The target is a LAGLIDADG homing endonuclease domain-containing protein from Candidatus Nanopusillus sp., and the sequence used here may be just one domain of it.

Target sequence: MKIVDENLAFITKDGQKLYSIVDLLLWLYFCNDEYFKYHVNENENHFYNWIKDVMGDKILAEKLRNVKDKEEMIRILKKYIFDIKNIKVEKESEIEVLLDFVKTFIKE

Its binding site is mostly helical, with a short stretch of strand and several loop residues alongside. The binder is a 92-residue miniprotein that meets this surface mainly through its third and fourth helices.

Starting binder sequence: SEEKEAKKYFEEAVEILEDFVDGEEKDIDKVLEKLVKIVKKVIKKFPGNKKIKKNFIFRLLSKVLFYLVESKKSSEVLKLGKKLTKEIKKMQ

Here is the predicted structure of the unmutated complex.
Amino acid sequence: MKIVDENLAFITKDGQKLYSIVDLLLWLYFCNDEYFKYHVNENENHFYNWIKDVMGDKILAEKLRNVKDKEEMIRILKKYIFDIKNIKVEKESEIEVLLDFVKTFIKE
Amino acid sequence: SEEKEAKKYFEEAVEILEDFVDGEEKDIDKVLEKLVKIVKKVIKKFPGNKKIKKNFIFRLLSKVLFYLVESKKSSEVLKLGKKLTKEIKKMQ
Repeated sequence: MKIVDENLAFITKDGQKLYSIVDLLLWLYFCNDEYFKYHVNENENHFYNWIKDVMGDKILAEKLRNVKDKEEMIRILKKYIFDIKNIKVEKESEIEVLLDFVKTFIKE
Repeated sequence: SEEKEAKKYFEEAVEILEDFVDGEEKDIDKVLEKLVKIVKKVIKKFPGNKKIKKNFIFRLLSKVLFYLVESKKSSEVLKLGKKLTKEIKKMQ
């Protein structure tokens, strides 16, 4: 999994720096819908552009190209990150509990 | 700058996490104790800067998730992550 340098980090509307697709997944769990819609709307998909042009992951970029719903983007990212690594369903449900705990603290 | 100082604490935390992932430190409770100390230090050092504290915790937990996916010890990393988030929640 690629981690980009500081100067290539994606800077979200709320000022969070993202260095990997794991960072993007975590941010999507916590972000306000207004911040999501700033990056992904009828005209633009900033995450598609960053993944395609900066991370160089054309396969993932194509899966996200026409995604406008935050929950669908979360689902695609989780599948791409965890299913490719053959992480079992039991671990996936435990990951959801972890993400839900972190969501409460970070969103504050 | 406070951001440069917070980055140094993050790098220290990553080294501790990497020692656990690489097997240089096998005691999960020792790793947890060290990480909790760093988080507490960051919270105390930047009392009026919620953005720095949130970013530090975001990056730390994101790094735990990264190693959950990338390491050979995903079960142990998940255990550590769950313990760490529980301890961080107590600090609120």

Each variant makes a substitution in the running best and is compared with it. All structures and binding effects described here are computed, and none has been tested in the lab.

## Lysine at position 78

What does L78K, in the binder's fourth helix, do to the starting design? The modelled interaction gets much weaker, and the substitution is dropped.

Leu78 rests against the target's Glu94 and Leu98. Lysine stays beside Glu94 but loses Leu98, and several contacts shift along the binder's third helix. A charged side chain next to a glutamate looks attractive, but covering the nonpolar leucine is probably worth more.

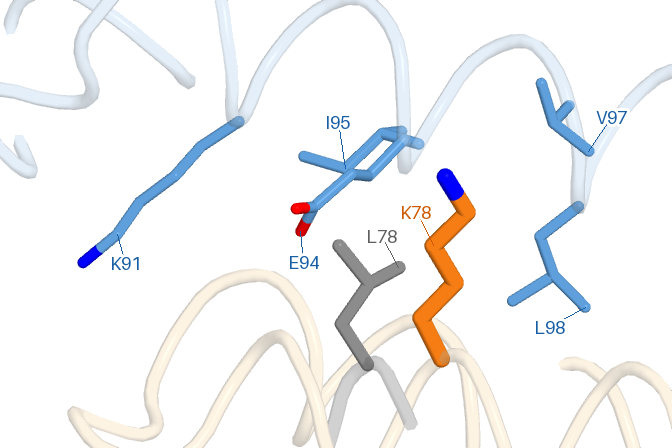
L78K near the target's Glu94 and Leu98, with the old side chain in gray, the new one in orange and target residues in blue. Here and below, any dashes link polar atoms that lie close in one sampled model; the discussion ignores those that don't recur across predictions.

## Tyrosine at position 58

How does the third helix take F58Y? The predicted interaction weakens sharply, so the starting design remains the running best.

Phe58 lies among the target's Gln16, Asp23, Leu26, Trp27 and Phe30. Tyrosine loses Trp27, reaches Ile106 and trades close packing with Asp23 for a hydrogen bond to its backbone. That bond may not repay the cost of fitting a hydroxyl into a largely hydrophobic pocket.

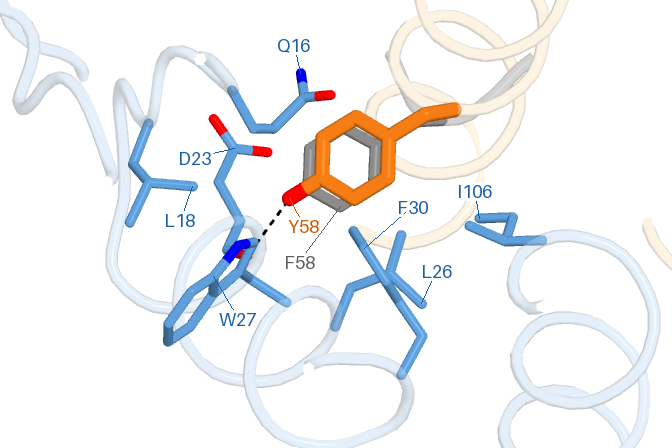
F58Y among the target's Gln16, Asp23, Leu26, Trp27, Phe30 and Ile106.

## Leucine at position 82

What happens with K82L, in the fourth helix? The modelled interaction gets stronger, and this variant becomes the running best.

The binder's Lys82 forms a salt bridge with the target's Glu94. Leucine gives that up and nestles against Glu94, Val97 and Leu98. Elsewhere, the binder's Leu68 and Leu78 gain contact with the target's Phe82 and Ile95, respectively, while hydrogen bonds to its Lys91 and Glu108 disappear. The likely benefit is more buried nonpolar surface, which can outweigh a salt bridge that has to compete with water.

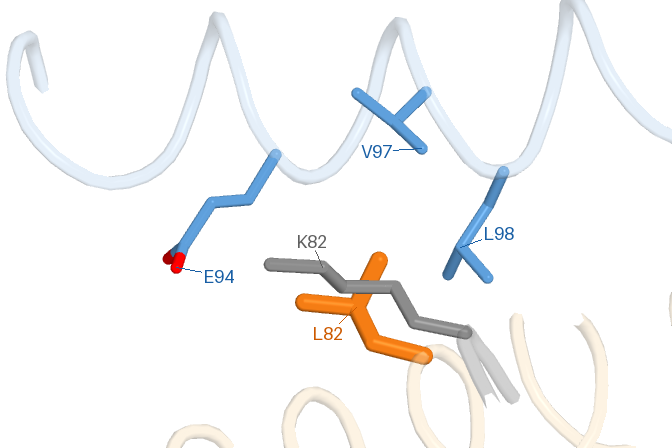
K82L beside the target's Glu94, Val97 and Leu98.

## Position 78 alongside Leu82

How does L78K fare with Leu82 in place? It makes the computed interaction far weaker, and Leu78 stays.

The binder's leucine now touches the target's Lys91, Glu94, Ile95 and Leu98. Lysine keeps only Glu94, this time forming a salt bridge, and the binder's Leu65 loses the target's Leu26 and Leu98. Both lysine variants suggest that this position needs hydrophobic coverage more than a matching charge.

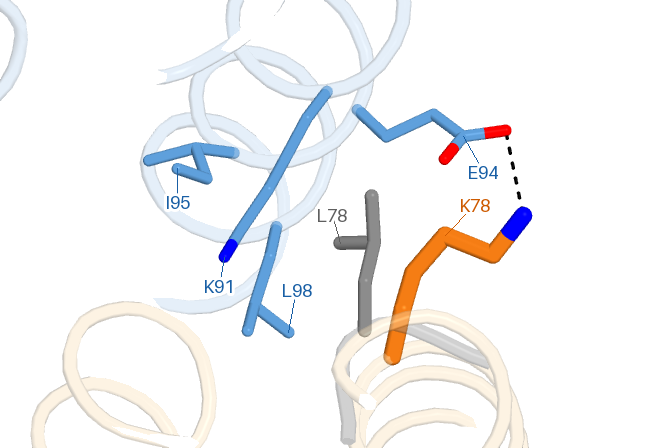
L78K with the target's Lys91, Glu94, Ile95 and Leu98.

## Proline at position 72

Does K72P, in the loop between the third and fourth helices, make a difference? The modelled interaction is essentially unchanged, and the substitution is not kept.

Neither side chain makes lasting contact with the target. Proline restricts the backbone, which this loop appears to tolerate. The binder's Leu68 slips away from the target's Phe82 with no evident cost.

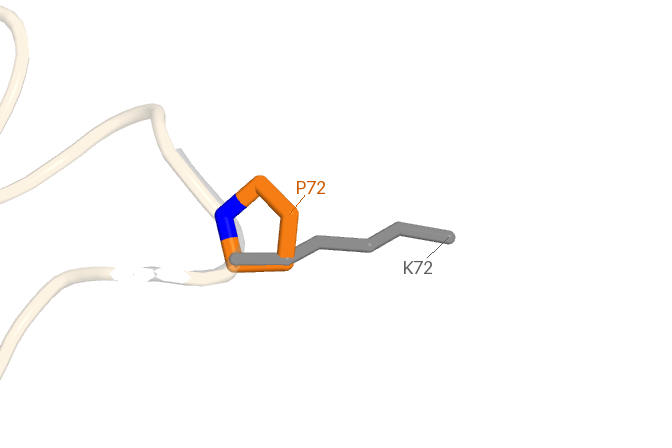
K72P, with no target residue close enough to be drawn.

## Glutamate at position 75

What about S75E, early in the fourth helix? Predicted binding stays about level, and the running best keeps its serine.

Ser75 hydrogen-bonds to the target's Lys91 in the running best. Glutamate leans against that lysine without forming a steady salt bridge, so one modest contact seems to replace another. Placing opposite charges near each other does not guarantee that they pair.

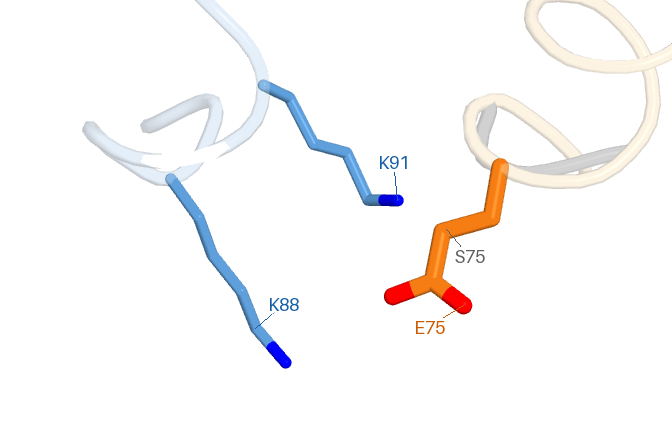
S75E near the target's Lys88 and Lys91.

## Glutamine at position 7

Does K7Q, in the first helix, affect the complex? The computed interaction hardly moves, and Lys7 is retained.

Neither lysine nor glutamine engages the target consistently, and the other contacts hold. Both residues suit a helix, and the charge here seems to matter little.

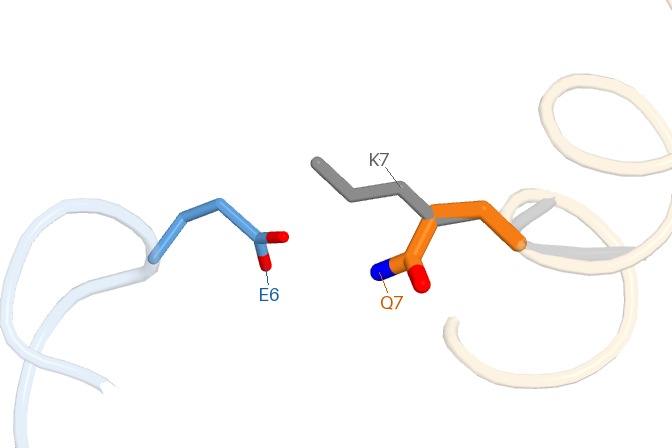
K7Q with the target's Glu6.

## Histidine at position 58

What does F58H do in the third helix? The modelled interaction becomes much weaker, so the variant is set aside.

Histidine keeps the target's Leu26 and Phe30 and reaches Ile106, but loses phenylalanine's contacts with Gln16 and Asp23. The binder's nearby Asn55 also loses its hydrogen bond to Gln16. A smaller, more polar ring probably fills the pocket less well and is costlier to remove from water.

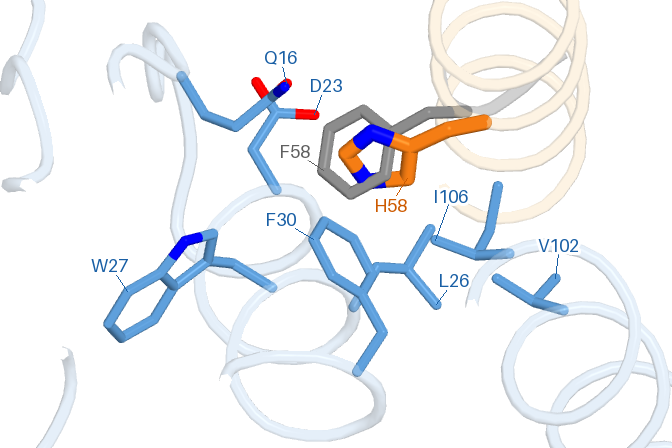
F58H among the target's Gln16, Asp23, Leu26, Phe30 and Ile106.

## Position 58 alongside Leu82

How does F58Y behave in the design carrying Leu82? There is a large drop in predicted binding, and Phe58 remains.

As before, tyrosine holds on to the target's Gln16, Leu26 and Phe30, adds Ile106 and hydrogen-bonds to the backbone of Asp23. Tyrosine is larger than phenylalanine and histidine is smaller, but both add polar atoms. That shared feature suggests the pocket prefers a wholly nonpolar ring.

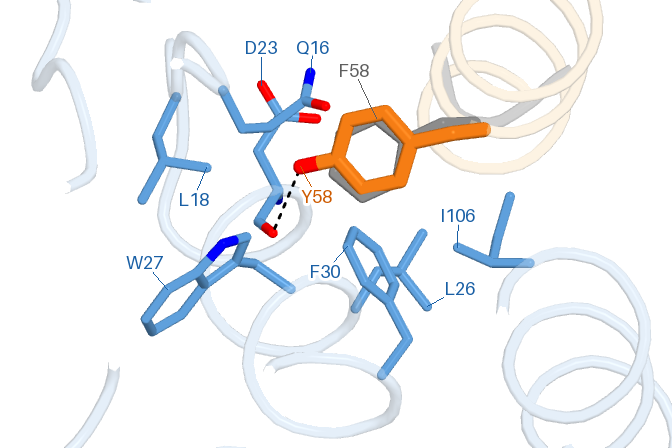
F58Y with the target's Gln16, Asp23, Leu26, Phe30 and Ile106.

## Asparagine at position 62

What follows from S62N, in the middle of the third helix? The modelled interaction gets far weaker, and serine stays.

Ser62 hydrogen-bonds to the target's Asp23. Asparagine loses that bond and presses against Leu26. Farther up the helix, the binder's Lys54 and Asn55 lose their hydrogen bonds to the target's Ile106 backbone and Gln16. The bulkier amide may be nudging the helix out of position, so being polar is apparently not enough here.

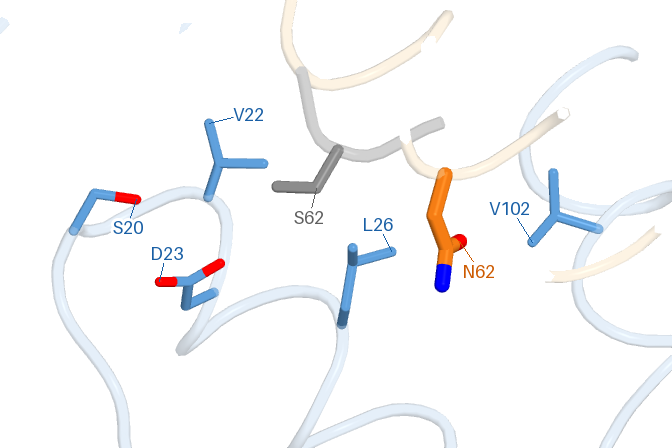
S62N near the target's Val22, Asp23 and Leu26.

## Leucine at position 71

How does the loop after the third helix respond to S71L? The computed interaction weakens, leaving the running best as it is.

Neither residue has a stable contact with the target. The binder does lose the hydrogen bond from Ser75 to the target's Lys91, along with Leu68's contact with the target's Phe82. Both also vanish with S75E at no clear cost, so the contacts do not explain this result well. Leucine may simply suit the loop's shape less well.

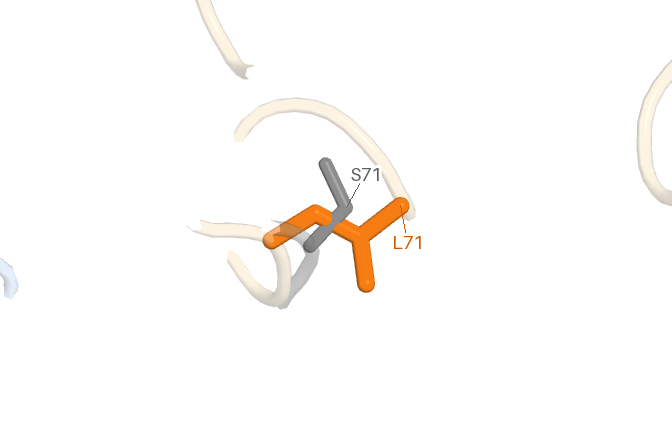
S71L, with no target residue near enough to be shown.

## Phenylalanine at position 61

What is the effect of L61F, in the third helix? It strengthens the modelled interaction and joins K82L in the running best.

Leu61 sits against the target's Phe101 and Val102, and phenylalanine has the same partners. Its larger ring plausibly fills the space more completely and offers Phe101 an aromatic neighbor. The binder's Glu70 also gains a salt bridge to the target's Lys85, while contacts with the target's Ile81 and Ile95 are trimmed.

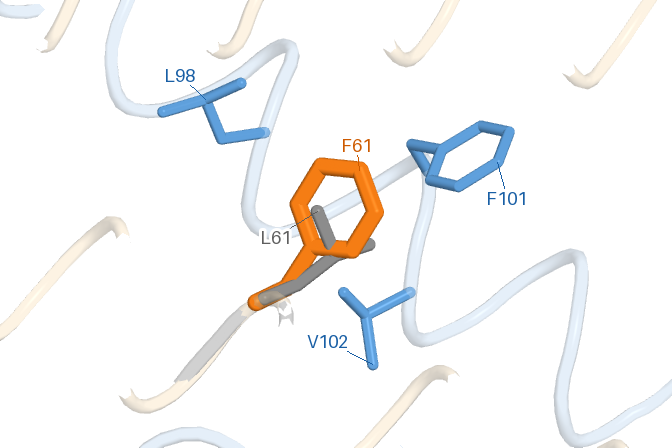
L61F beside the target's Leu98, Phe101 and Val102.

## Lysine at position 12

Does reversing a charge in the first helix with E12K matter? Predicted binding is much the same, and the substitution is not carried forward.

Position 12 stays clear of the target with either side chain. The salt bridge from the binder's Glu70 to the target's Lys85 disappears, which suggests that this bridge is not the main reason for the gain with L61F.

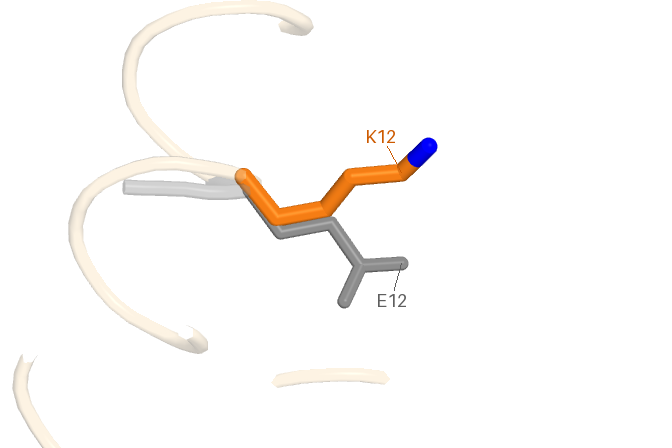
E12K, with no target residue within drawing range.

## Isoleucine at position 66

What comes of F66I, late in the third helix? The modelled interaction holds roughly steady, and the running best keeps Phe66.

Both side chains cover the target's Met1 and Ile3, and isoleucine also touches Val22. Meanwhile, the binder's Val69 loses the target's Met1 and Lys85, and Glu70 loses its salt bridge. These changes may offset one another, and the patch does not seem to require an aromatic ring.

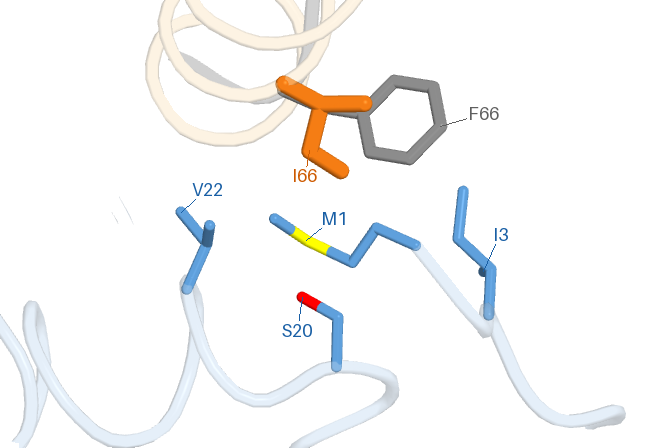
F66I near the target's Met1, Ile3 and Val22.

## Isoleucine at position 82

Does side-chain branching matter in the fourth helix, as probed by L82I? The computed interaction is about as strong as before, so Leu82 stays.

Isoleucine meets the same target residues, Glu94, Val97 and Leu98. Small gains in contact for the binder's Phe61 and Leu78 bring no clear benefit. Together with K82L, this suggests that nonpolar character counts for more here than exact shape.

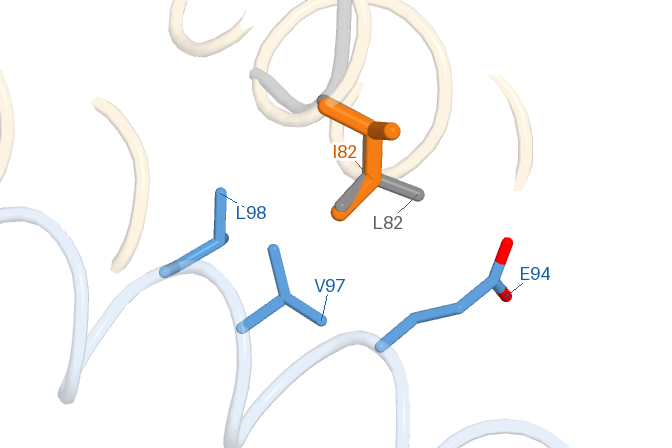
L82I against the target's Glu94, Val97 and Leu98.

## Valine at position 59

What does R59V change in the third helix? Predicted binding shows no real shift, and the substitution is not adopted.

Arg59 lies against the target's Tyr19, which the shorter valine no longer reaches. The binder's Phe58 picks up the target's Ile106, while Val69 and Glu70 lose the target's Lys85. The contact with Tyr19 appears to be dispensable.

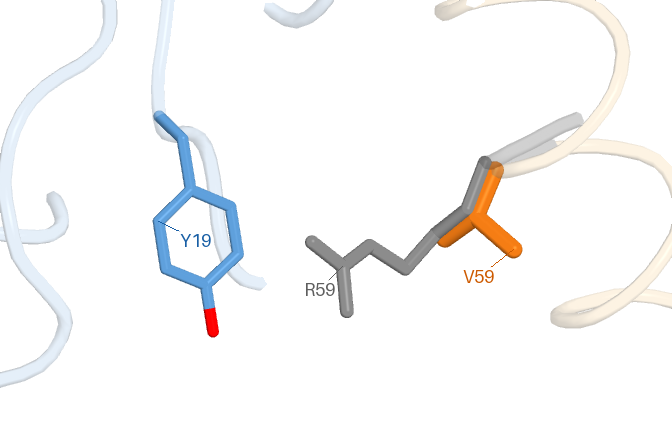
R59V near the target's Tyr19.

## The resulting design

The best design overall carries K82L and L61F. Its modelled interaction is much stronger than that of the starting design, and its interface is predicted with confidence.

Final binder sequence: SEEKEAKKYFEEAVEILEDFVDGEEKDIDKVLEKLVKIVKKVIKKFPGNKKIKKNFIFRLFSKVLFYLVESKKSSEVLKLGLKLTKEIKKMQ

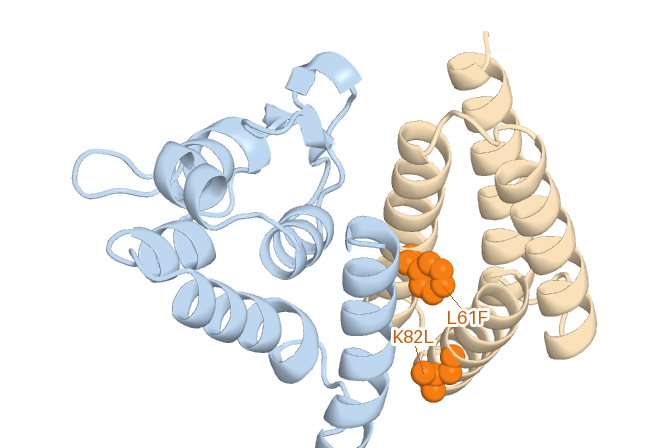
The whole final complex, with the target in pale blue, the binder in pale orange and the side chains from K82L and L61F as orange spheres.

## What this target wants

The predictions favor a continuous hydrophobic face across the binder's third and fourth helices. On the third, they favor Phe58 against the target's Leu26 and Phe30, and Phe61 against its Phe101 and Val102. On the fourth, they favor Leu78 and either leucine or isoleucine at position 82, together covering the target's Leu98. The binder's Leu65, Leu68 and Val69 extend this face, although they were not varied. Among the polar contacts, the predictions favor keeping the small Ser62 opposite the target's Asp23.

They argue against tyrosine or histidine at binder position 58, asparagine at 62, leucine at loop position 71, and lysine at 78 or 82, even where it can pair with the target's Glu94. Position 66 accepts either hydrophobic residue tried, and the substitutions at 7, 12, 59, 72 and 75 make little predicted difference. In these models, covering the target's nonpolar surface pays off more reliably than offering partners to its charges.